User: The target is the Holliday junction resolvase RuvX from Candidatus Verstraetearchaeota, and the binder is a minibinder.
Target sequence: MRALCVSNPLKVLRNEFFDFVVIGLDPGRRTGIAILADGELIEAYTVSEDELEREIAKILEDYPTHLIVFRIGKGTVPEKAILQIKRDERAKVEFVHEARMELPTKYRIKGLPKDARSALIIALSGAVGRPS
Starting binder, the first template: MSERQRAMLEFLKAFADRVKDEIKAGVDEFAREHGLSAEERRRLLREVLLNAAMAHWRQDEQAQGATEDDLVERSGEIGRVKRAARRYIEASL

Predicted structure:
């Protein structure tokens, strides 16, 4: 086990291990979610507020990584969901302003719900205006 | 592919080649203990080598002053190089 340099070899065997996972959350009546793993968009979708805490738990379990960043846009996210995220040692929470930008071509998806598209922009917004 | 990306790719290839025998020994032992098929063992070896190389590269970048934020903002570029390194490692097995 130690010689493999990973904490869960069976999970690595079944799931790709990611170096960087970034989750965009667009709060609202329905919360938009976008999942980027190693720079690739994996999913973008919406969930109801009642489902958000469970969905966050699923994301934390389903994406083997040593660093996962939740970027949360303007709006209210339930305190329980924030606490869920903060219990995971791999996780960071960043509150960001949704950038005014056109999505790069590789992230353009037909039929993407508005809140999911906003969540994707939020996930990409962390670099805007930051010094190098 | 930029010069920086090519340098990263060569870094990953060199490290993976350097540690391959040690990692293979551990993967072979794990595969025997868990009854992995030949294909499962090959996949595990590829991914463990790649993860070790990525961890070593990340440590080297941070030793040179890169922050976690710097690396996250480069994650698309890094992911592209990582996928190229995965193909190299797969071909070398």
């Amino acid at each position: 086990m130690r010689a493999l340099c990973v904490s869960n070899p069976l999970k690595v065997l079944r799931n790709e291990f990611f170096d960087f996972v970034v989750i965009g959350l667009d709060p609202g009546r329905r919360t938009g979610i976008a999942i980027l793993a190693d720079g690739e968009l994996i999913e973008a979708y919406t969930v109801s507020e009642d489902e958000l805490e469970r969905e966050i738990a699923k994301i934390l379990e389903d994406y083997p990584t040593h660093l996962i960043v939740f970027r949360i846009g303007k709006g209210t996210v339930p305190e329980k969901a924030i606490l869920q995220i903060k219990r995971d040692e791999r996780a960071k929470v960043e509150f960001v302003h949704e950038a005014r930008m056109e999505l790069p071509t590789k992230y353009r998806i037909k039929g993407l719900p508005k809140d999911a598209r906003s969540a994707l922009i939020i996930a990409l917004s962390g670099a805007v205006g930051r010094p190098s | 592919m930029s010069e920086r990306q090519r340098a990263m790719l060569e870094f990953l290839k060199a490290f993976a080649d350097r540690v391959k025998d040690e990692i293979k020994a551990g993967v072979d032992e794990f595969a025997r203990e868990h009854g992995l098929s030949a294909e499962e063992r090959r996949r595990l070896l590829r991914e463990v080598l790649l993860n070790a190389a990525m961890a070593h590269w990340r440590q080297d970048e941070q030793a040179q002053g890169a922050t976690e934020d710097d690396l996250v903002e480069r994650s698309g570029e890094i992911g592209r190089v990582k996928r190229a390194a995965r193909r190299y490692i797969e071909a070398s097995l």
All structures and all effects on binding discussed here come from a prediction model; none was measured in a laboratory. Does the Leu36Asp, Glu68Ala, Asp69Asn mutant gain or lose affinity relative to the template?

Model: It loses affinity, by a large predicted margin, so the template stays as it was. Leu36, in a loop, packs on the target's Leu13. On helix 3, Glu68 sits loosely by the target's Leu67 and Lys92, while Asp69 lies uncomfortably close to Glu94, a like charge. The mutant has no reliable predicted pose, so its new contacts can't be read. Putting a charge where Leu36 met a greasy leucine probably hurts, but the three replacements can't be separated.

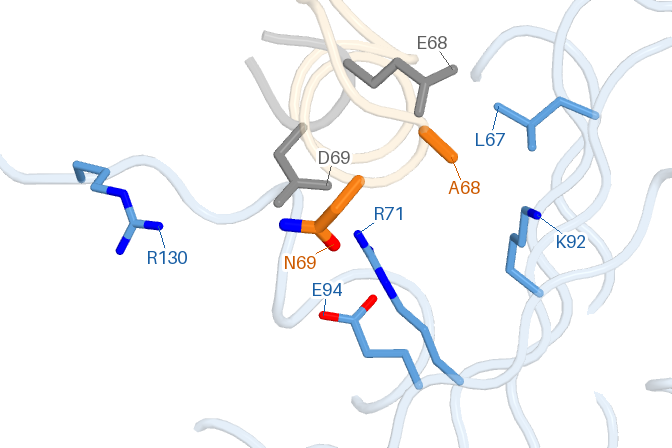
Close-up of Asp69Asn and Glu68Ala near the target's Leu67, Arg71, Lys92, Glu94 and Arg130, with old side chains in gray, new ones in orange and target residues in blue. Only one of the repeated predictions is pictured each time, with dashes for its possible hydrogen bonds; the text counts only contacts that most of the models share.

User: Does the Ile78Leu mutant bind the target more tightly than the template?

Model: Yes, much more tightly, according to the prediction, and Leu78 joins the template. Ile78, on helix 4, packs on the target's Phe20; Leu78 keeps that contact and adds Asp38. Nearby, Val72 now also packs on Phe20, Glu68 hydrogen-bonds to His66, and the backbones of Ser75 and the target's Gly39 pair up. In exchange, Glu73 lets go of Ala127. Both side chains are greasy and equal in size, so the gain likely comes from leucine's shape. As the only replacement, it earns the credit.

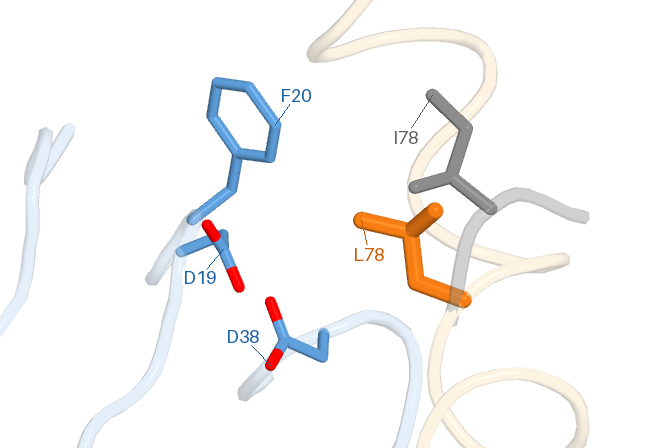
Close-up of Ile78Leu beside the target's Asp19, Phe20 and Asp38.

User: Is Phe30Trp, Arg58His, Arg83Leu favourable or unfavourable for binding?

Model: Strongly unfavourable, as modelled; the template is unchanged. Phe30, on helix 1, packs on the target's Pro9 and Leu10. Arg58, on helix 2, forms a salt bridge with Asp19 and rests on Phe20 and His66, and Arg83, on helix 4, pairs with the target's Glu40. The mutant's placement is too uncertain to show what replaces these. One likely factor is that Leu83 has no charge to offer Glu40, though the blame may be shared.

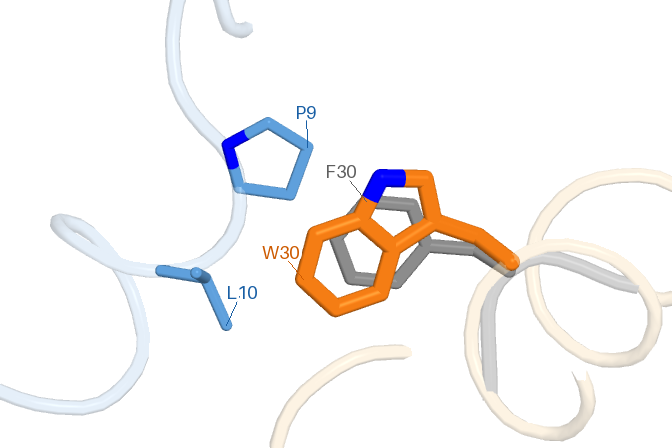
Close-up of Phe30Trp, with the mutant laid onto the earlier design's pose, near the target's Pro9 and Leu10.

User: How would you rate Gln5Val, Arg43Ala, Glu68Asp: helps, hurts or neutral?

Model: Neutral: predicted binding is about the same, and the template is kept. Residue 5, on helix 1, has no steady contact before or after. On helix 2, Arg43 packs on the target's Leu13 and its side chain hydrogen-bonds to that residue's backbone; Ala43 only grazes it. Asp68 gives up the hydrogen bond to His66 but gains a salt bridge with Lys92, while Asp69 loses its own bridge to that lysine. Glu77 picks up one with Lys106. The gains and losses may simply cancel.

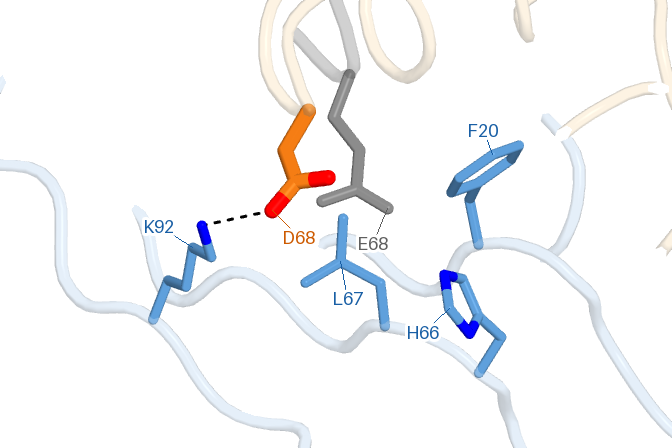
Close-up of Glu68Asp near the target's Phe20, His66, Leu67 and Lys92.

User: Arg58Val comes alone. Does that mutant gain or lose affinity?

Model: It loses a great deal of predicted affinity, and the template keeps Arg58. This arginine bridges to the target's Asp19 and also lies against Phe20 and His66. Valine is shorter and uncharged, so it can't make the salt bridge, which probably explains much of the loss. No trustworthy pose remains for the mutant. With nothing else changed, the damage belongs to this position.

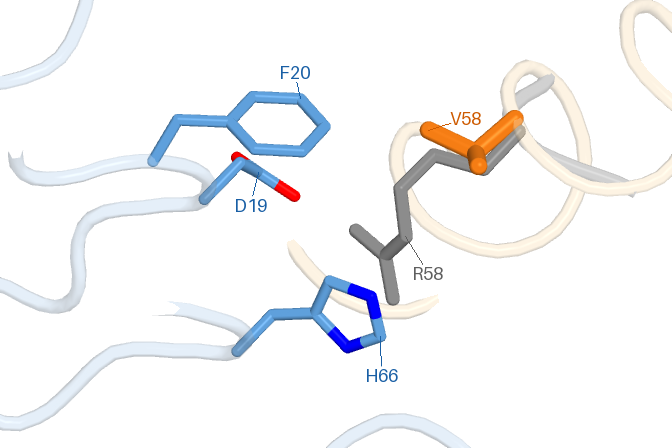
Close-up of Arg58Val, with the mutant laid onto the earlier design's pose, near the target's Asp19, Phe20 and His66.

User: Does the Glu22Pro, Ser75Asn, Leu78Val mutant bind more tightly than the template?

Model: No; binding is predicted to be far weaker, so nothing carries forward. Glu22 sits within helix 1 and packs on the target's Met1. Ser75, in the loop before helix 4, touches Phe20 and pairs backbone to backbone with Gly39, and Leu78 covers Phe20 and Asp38. The model finds no dependable pose for the mutant. Proline tends to disrupt helices, so Pro22 is a plausible culprit, but the other two replacements could contribute.

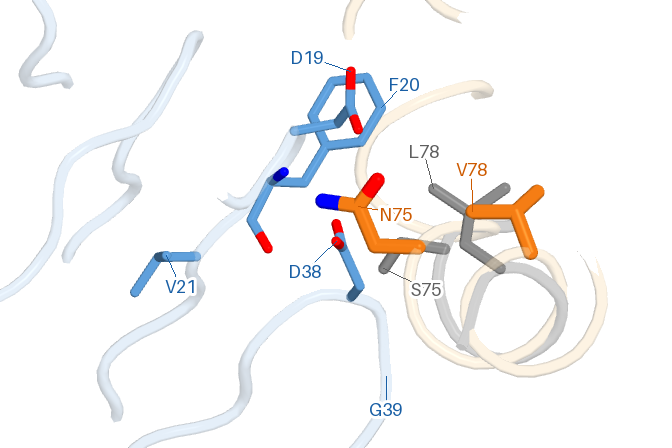
Close-up of Ser75Asn and Leu78Val, with the mutant laid onto the earlier design's pose, near the target's Asp19, Phe20, Val21, Asp38 and Gly39.

User: Is Glu40Leu, Asp69Ser, Leu78Phe, all on the binder, favourable or unfavourable?

Model: Very unfavourable, by the prediction, and the template stands. The binder's Glu40, on helix 2, packs on the target's Leu13. Asp69 forms salt bridges with Lys92 and Arg130, despite its closeness to Glu94, and Leu78 packs on Phe20 and Asp38. The mutant's interface can't be resolved. Ser69 has no charge for those two basic residues, which may be part of the problem; Phe78 could equally matter.

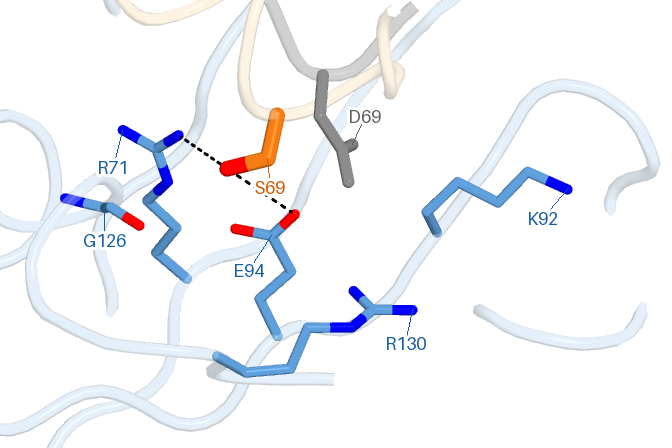
Close-up of Asp69Ser near the target's Arg71, Lys92, Glu94, Gly126 and Arg130.

User: And Gly26Leu, Arg43Tyr, Glu68Asp: helps, hurts or neutral?

Model: It helps: predicted binding is better, and all three replacements enter the template. Residue 26, on helix 1, has no steady target contact either way. Tyr43 gives up arginine's hydrogen bond to the backbone of Leu13 but packs on both Val12 and Leu13, and its aromatic ring probably suits that greasy patch. Asp68 keeps Leu67 but not the hydrogen bond to His66. Glu77 gains a salt bridge with Lys106. Glu68Asp also appeared in the neutral mutant, yet the credit still can't be assigned to one replacement.

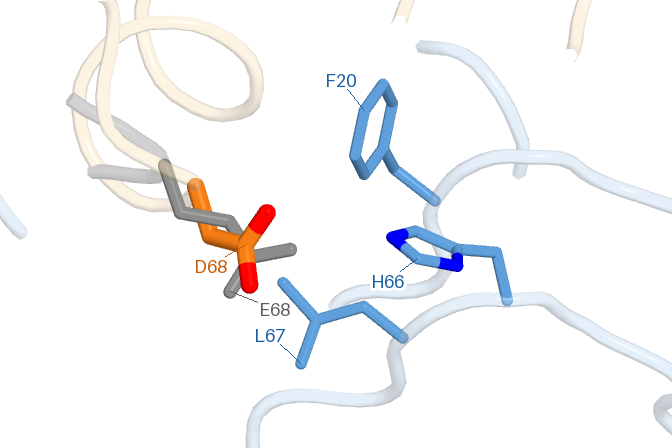
Close-up of Glu68Asp near the target's Phe20, His66 and Leu67.

User: Does the Gln59Phe mutant gain or lose affinity relative to this new template?

Model: It loses affinity heavily in the prediction, so Gln59 remains. Gln59 is on helix 2 and has no steady contact with the target, and the mutant yields no pose worth interpreting. The replacement stands alone and is therefore responsible, but the contacts don't say why.

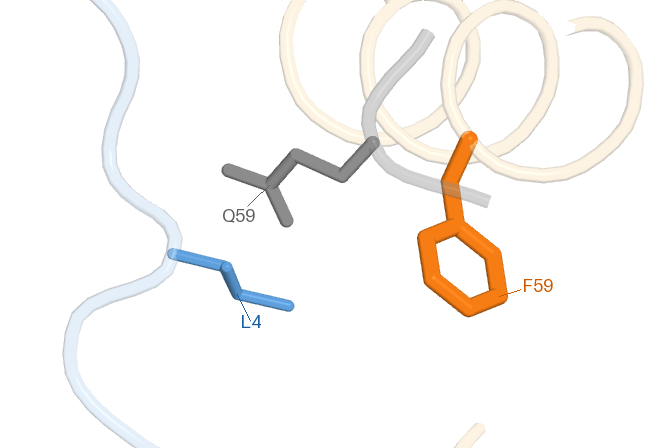
Close-up of Gln59Phe, with the mutant laid onto the earlier design's pose, near the target's Leu4.

User: Does the Ser75Thr, Glu77Gln, Arg80Ala mutant bind more tightly than the template?

Model: No; it is predicted to bind much more weakly, and the template is retained. Ser75 lies loosely near the target's Phe20, Asp38 and Gly39. Glu77, in the same loop, bridges to Lys106, and Arg80, on helix 4, is just within reach of the target's Glu40. The new arrangement is not confidently modelled. Gln77 is neutral and can't keep the salt bridge, a likely but unisolated cause.

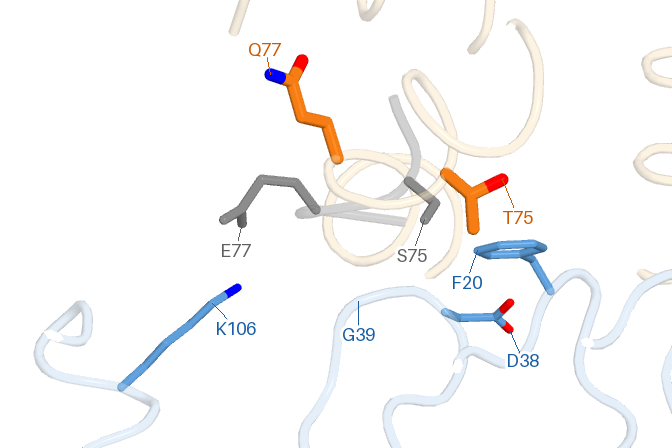
Close-up of Ser75Thr and Glu77Gln near the target's Phe20, Asp38, Gly39 and Lys106.

User: Is Val48Ser, Gln62His, Gln64Asn favourable or unfavourable?

Model: Favourable: predicted binding improves, and all three become part of the template. Yet the direct contacts hardly account for it. On helix 2, Val48 only brushes the target's Val6, and Ser48 only brushes Ala3 and Leu4. Residues 62 and 64 make no steady contact in either version. Elsewhere, Ile23 now packs on Ala3 and Asp68 hydrogen-bonds to His66. Which replacement matters is unknown.

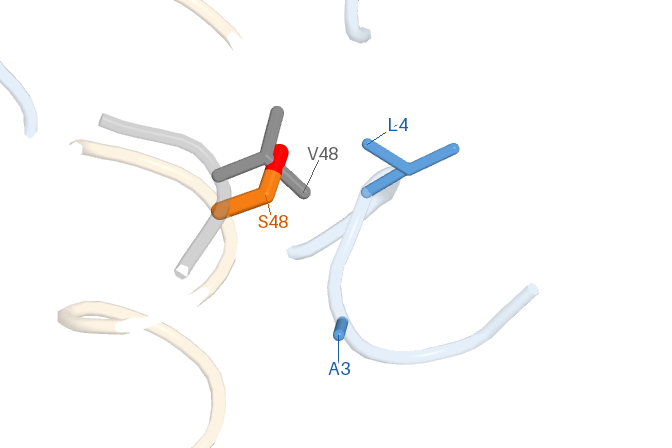
Close-up of Val48Ser near the target's Ala3 and Leu4.

User: How do you rate Tyr43Val, Arg83His, Arg86Tyr: helps, hurts or neutral?

Model: It hurts badly, as predicted, and the template is untouched. Val43 merely skims Val12 and Leu13, where Tyr43 packed firmly. His83 and Tyr86, both on helix 4, touch nothing steadily, whereas the arginines there paired with the target's Glu40 and Glu16. Losing two salt bridges probably costs the most, though Val43 may add to it. Contacts from Ile23, Phe30 and Leu36 thin out too.

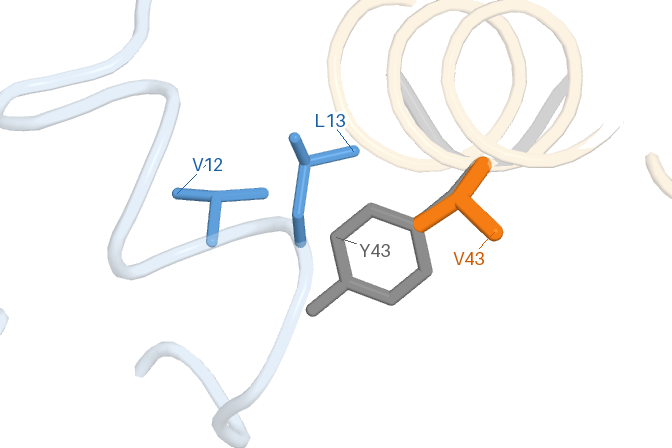
Close-up of Tyr43Val, with the old binder laid onto the new pose, near the target's Val12 and Leu13.

User: Does the Leu78Ile mutant gain or lose affinity?

Model: It loses affinity, again by a large predicted margin, so Leu78 stays. Ile78 still packs on the target's Phe20 but drops Asp38. Val72 leaves Phe20, Asp68 loses its hydrogen bond to His66, and Ile23 comes off Ala3. Size and greasiness are unchanged, so side-chain shape again seems the likeliest reason. This single replacement mirrors the earlier gain from Ile78Leu.

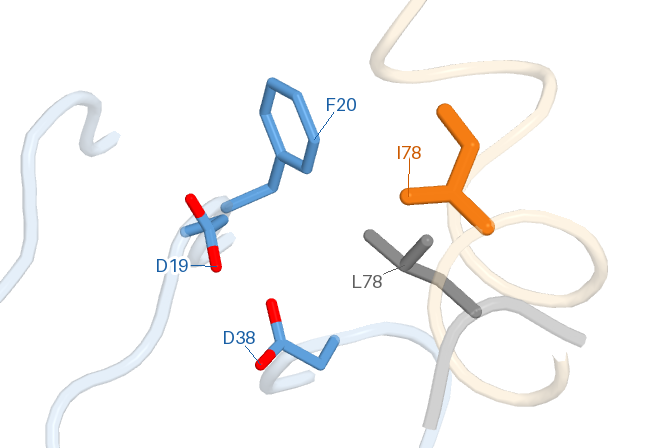
Close-up of Leu78Ile near the target's Asp19, Phe20 and Asp38.

User: Does the Asp68Glu, Arg83Ser, Arg86Phe mutant bind more tightly than the template?

Model: No; far weaker binding is predicted, and the template holds. Asp68 hydrogen-bonds to the target's His66 and packs on Leu67, while Arg83 and Arg86 pair with Glu40 and Glu16. The mutant has no well-defined pose. Neither serine nor phenylalanine carries a charge to answer those acids, which probably matters; the part played by Glu68 can't be told apart.

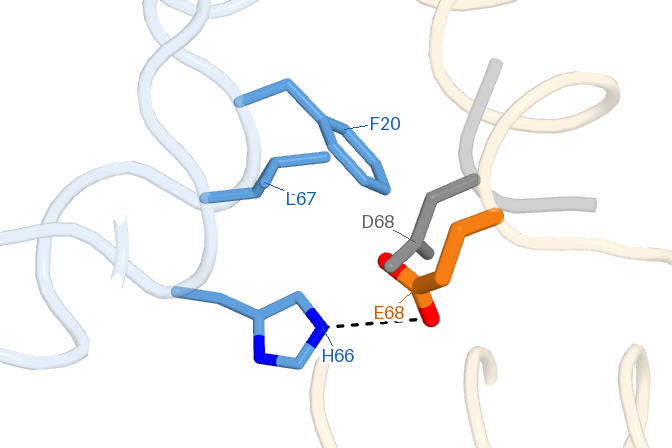
Close-up of Asp68Glu near the target's Phe20, His66 and Leu67.

User: Is Leu26Ser, Glu40Lys, Arg80Asn, all on the binder, favourable or unfavourable?

Model: Unfavourable: predicted binding is worse, though not drastically, and the template remains. Residue 26 has no steady contact before or after, and residue 40 only grazes the target's Leu13 in both versions. Asn80 loses arginine's loose contact with the target's Glu40. Further off, Glu77 loses its bridge to Lys106, and Lys82 its hydrogen bond to the backbone of Phe17. Those lost polar contacts may outweigh small gains by Glu22, Glu73 and Ser75, but no one replacement can be blamed.

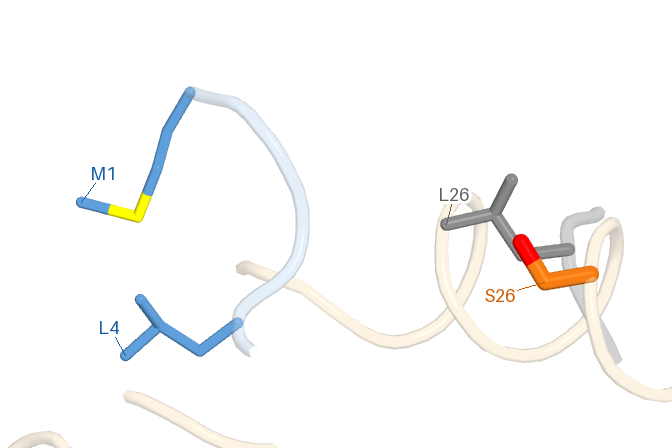
Close-up of Leu26Ser near the target's Met1 and Leu4.

User: What about Ser48Leu, Met54Phe, Ser75Ala: helps, hurts or neutral?

Model: It hurts, with a large predicted loss, and the template is unchanged. Ser48 barely meets the target's Ala3 and Leu4, Met54 on helix 2 packs on Asp19, and Ser75 sits loosely by Phe20, Asp38 and Gly39. The mutant's pose is unreliable, and the old contacts give no clear reason for so large a drop.

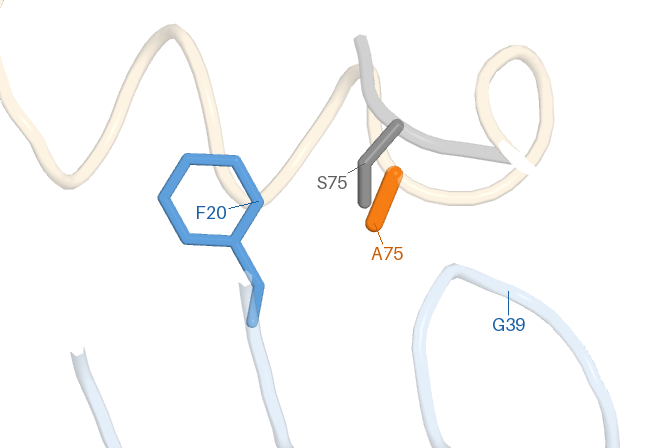
Close-up of Ser75Ala near the target's Phe20 and Gly39.

User: Which design is the best overall, and how does it differ from the start?

Model: It is the template that took in Val48Ser, Gln62His and Gln64Asn, on top of Ile78Leu, Gly26Leu, Arg43Tyr and Glu68Asp. It is predicted to bind far better than the starting design.
Best design: MSERQRAMLEFLKAFADRVKDEIKALVDEFAREHGLSAEERRYLLRESLLNAAMAHWRQDEHANGATDDDLVERSGELGRVKRAARRYIEASL

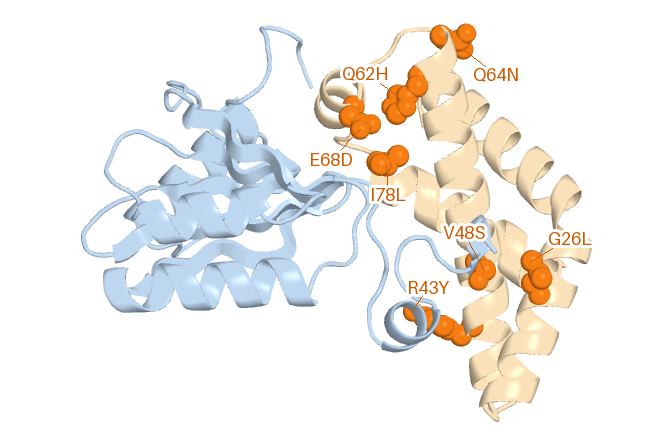
The whole final complex, with the target in pale blue, the binder in pale orange and the side chains that differ from the start as orange spheres.

User: What does this target want from a binder?

Model: The predictions favor a greasy centre ringed by charges that match the target's. At position 78, leucine is the clearest lesson: it beats isoleucine in both directions, and valine and phenylalanine appear only in mutants that fail in the model. It covers the target's Phe20 with help from Leu71 and Val72.

Position 58 wants arginine, for Asp19; valine alone is predicted to be ruinous. Arginines at 83 and 86 suit the target's Glu40 and Glu16, and Lys82 answers Asp19 and Asp38. Every mutant that swaps 83 or 86 for an uncharged or weakly basic residue fares far worse, though always alongside other replacements. Acids at 69 and 77 suit Lys92 and Lys106, with the same caution.

Around Pro9, Leu10, Val12 and Leu13, greasy or aromatic side chains fit: Phe30, Leu36, Tyr43 and Leu44. Tyrosine at 43 looks better than alanine or valine, but was never tested alone. Aspartate at 68 is compatible with the best design, its own benefit unproven.

What to avoid is a charge at 36, proline within helix 1, and phenylalanine at 59, even though residue 59 makes no steady contact. Ser75 is best left alone: asparagine, threonine and alanine all appear in much weaker predicted mutants, though never by themselves.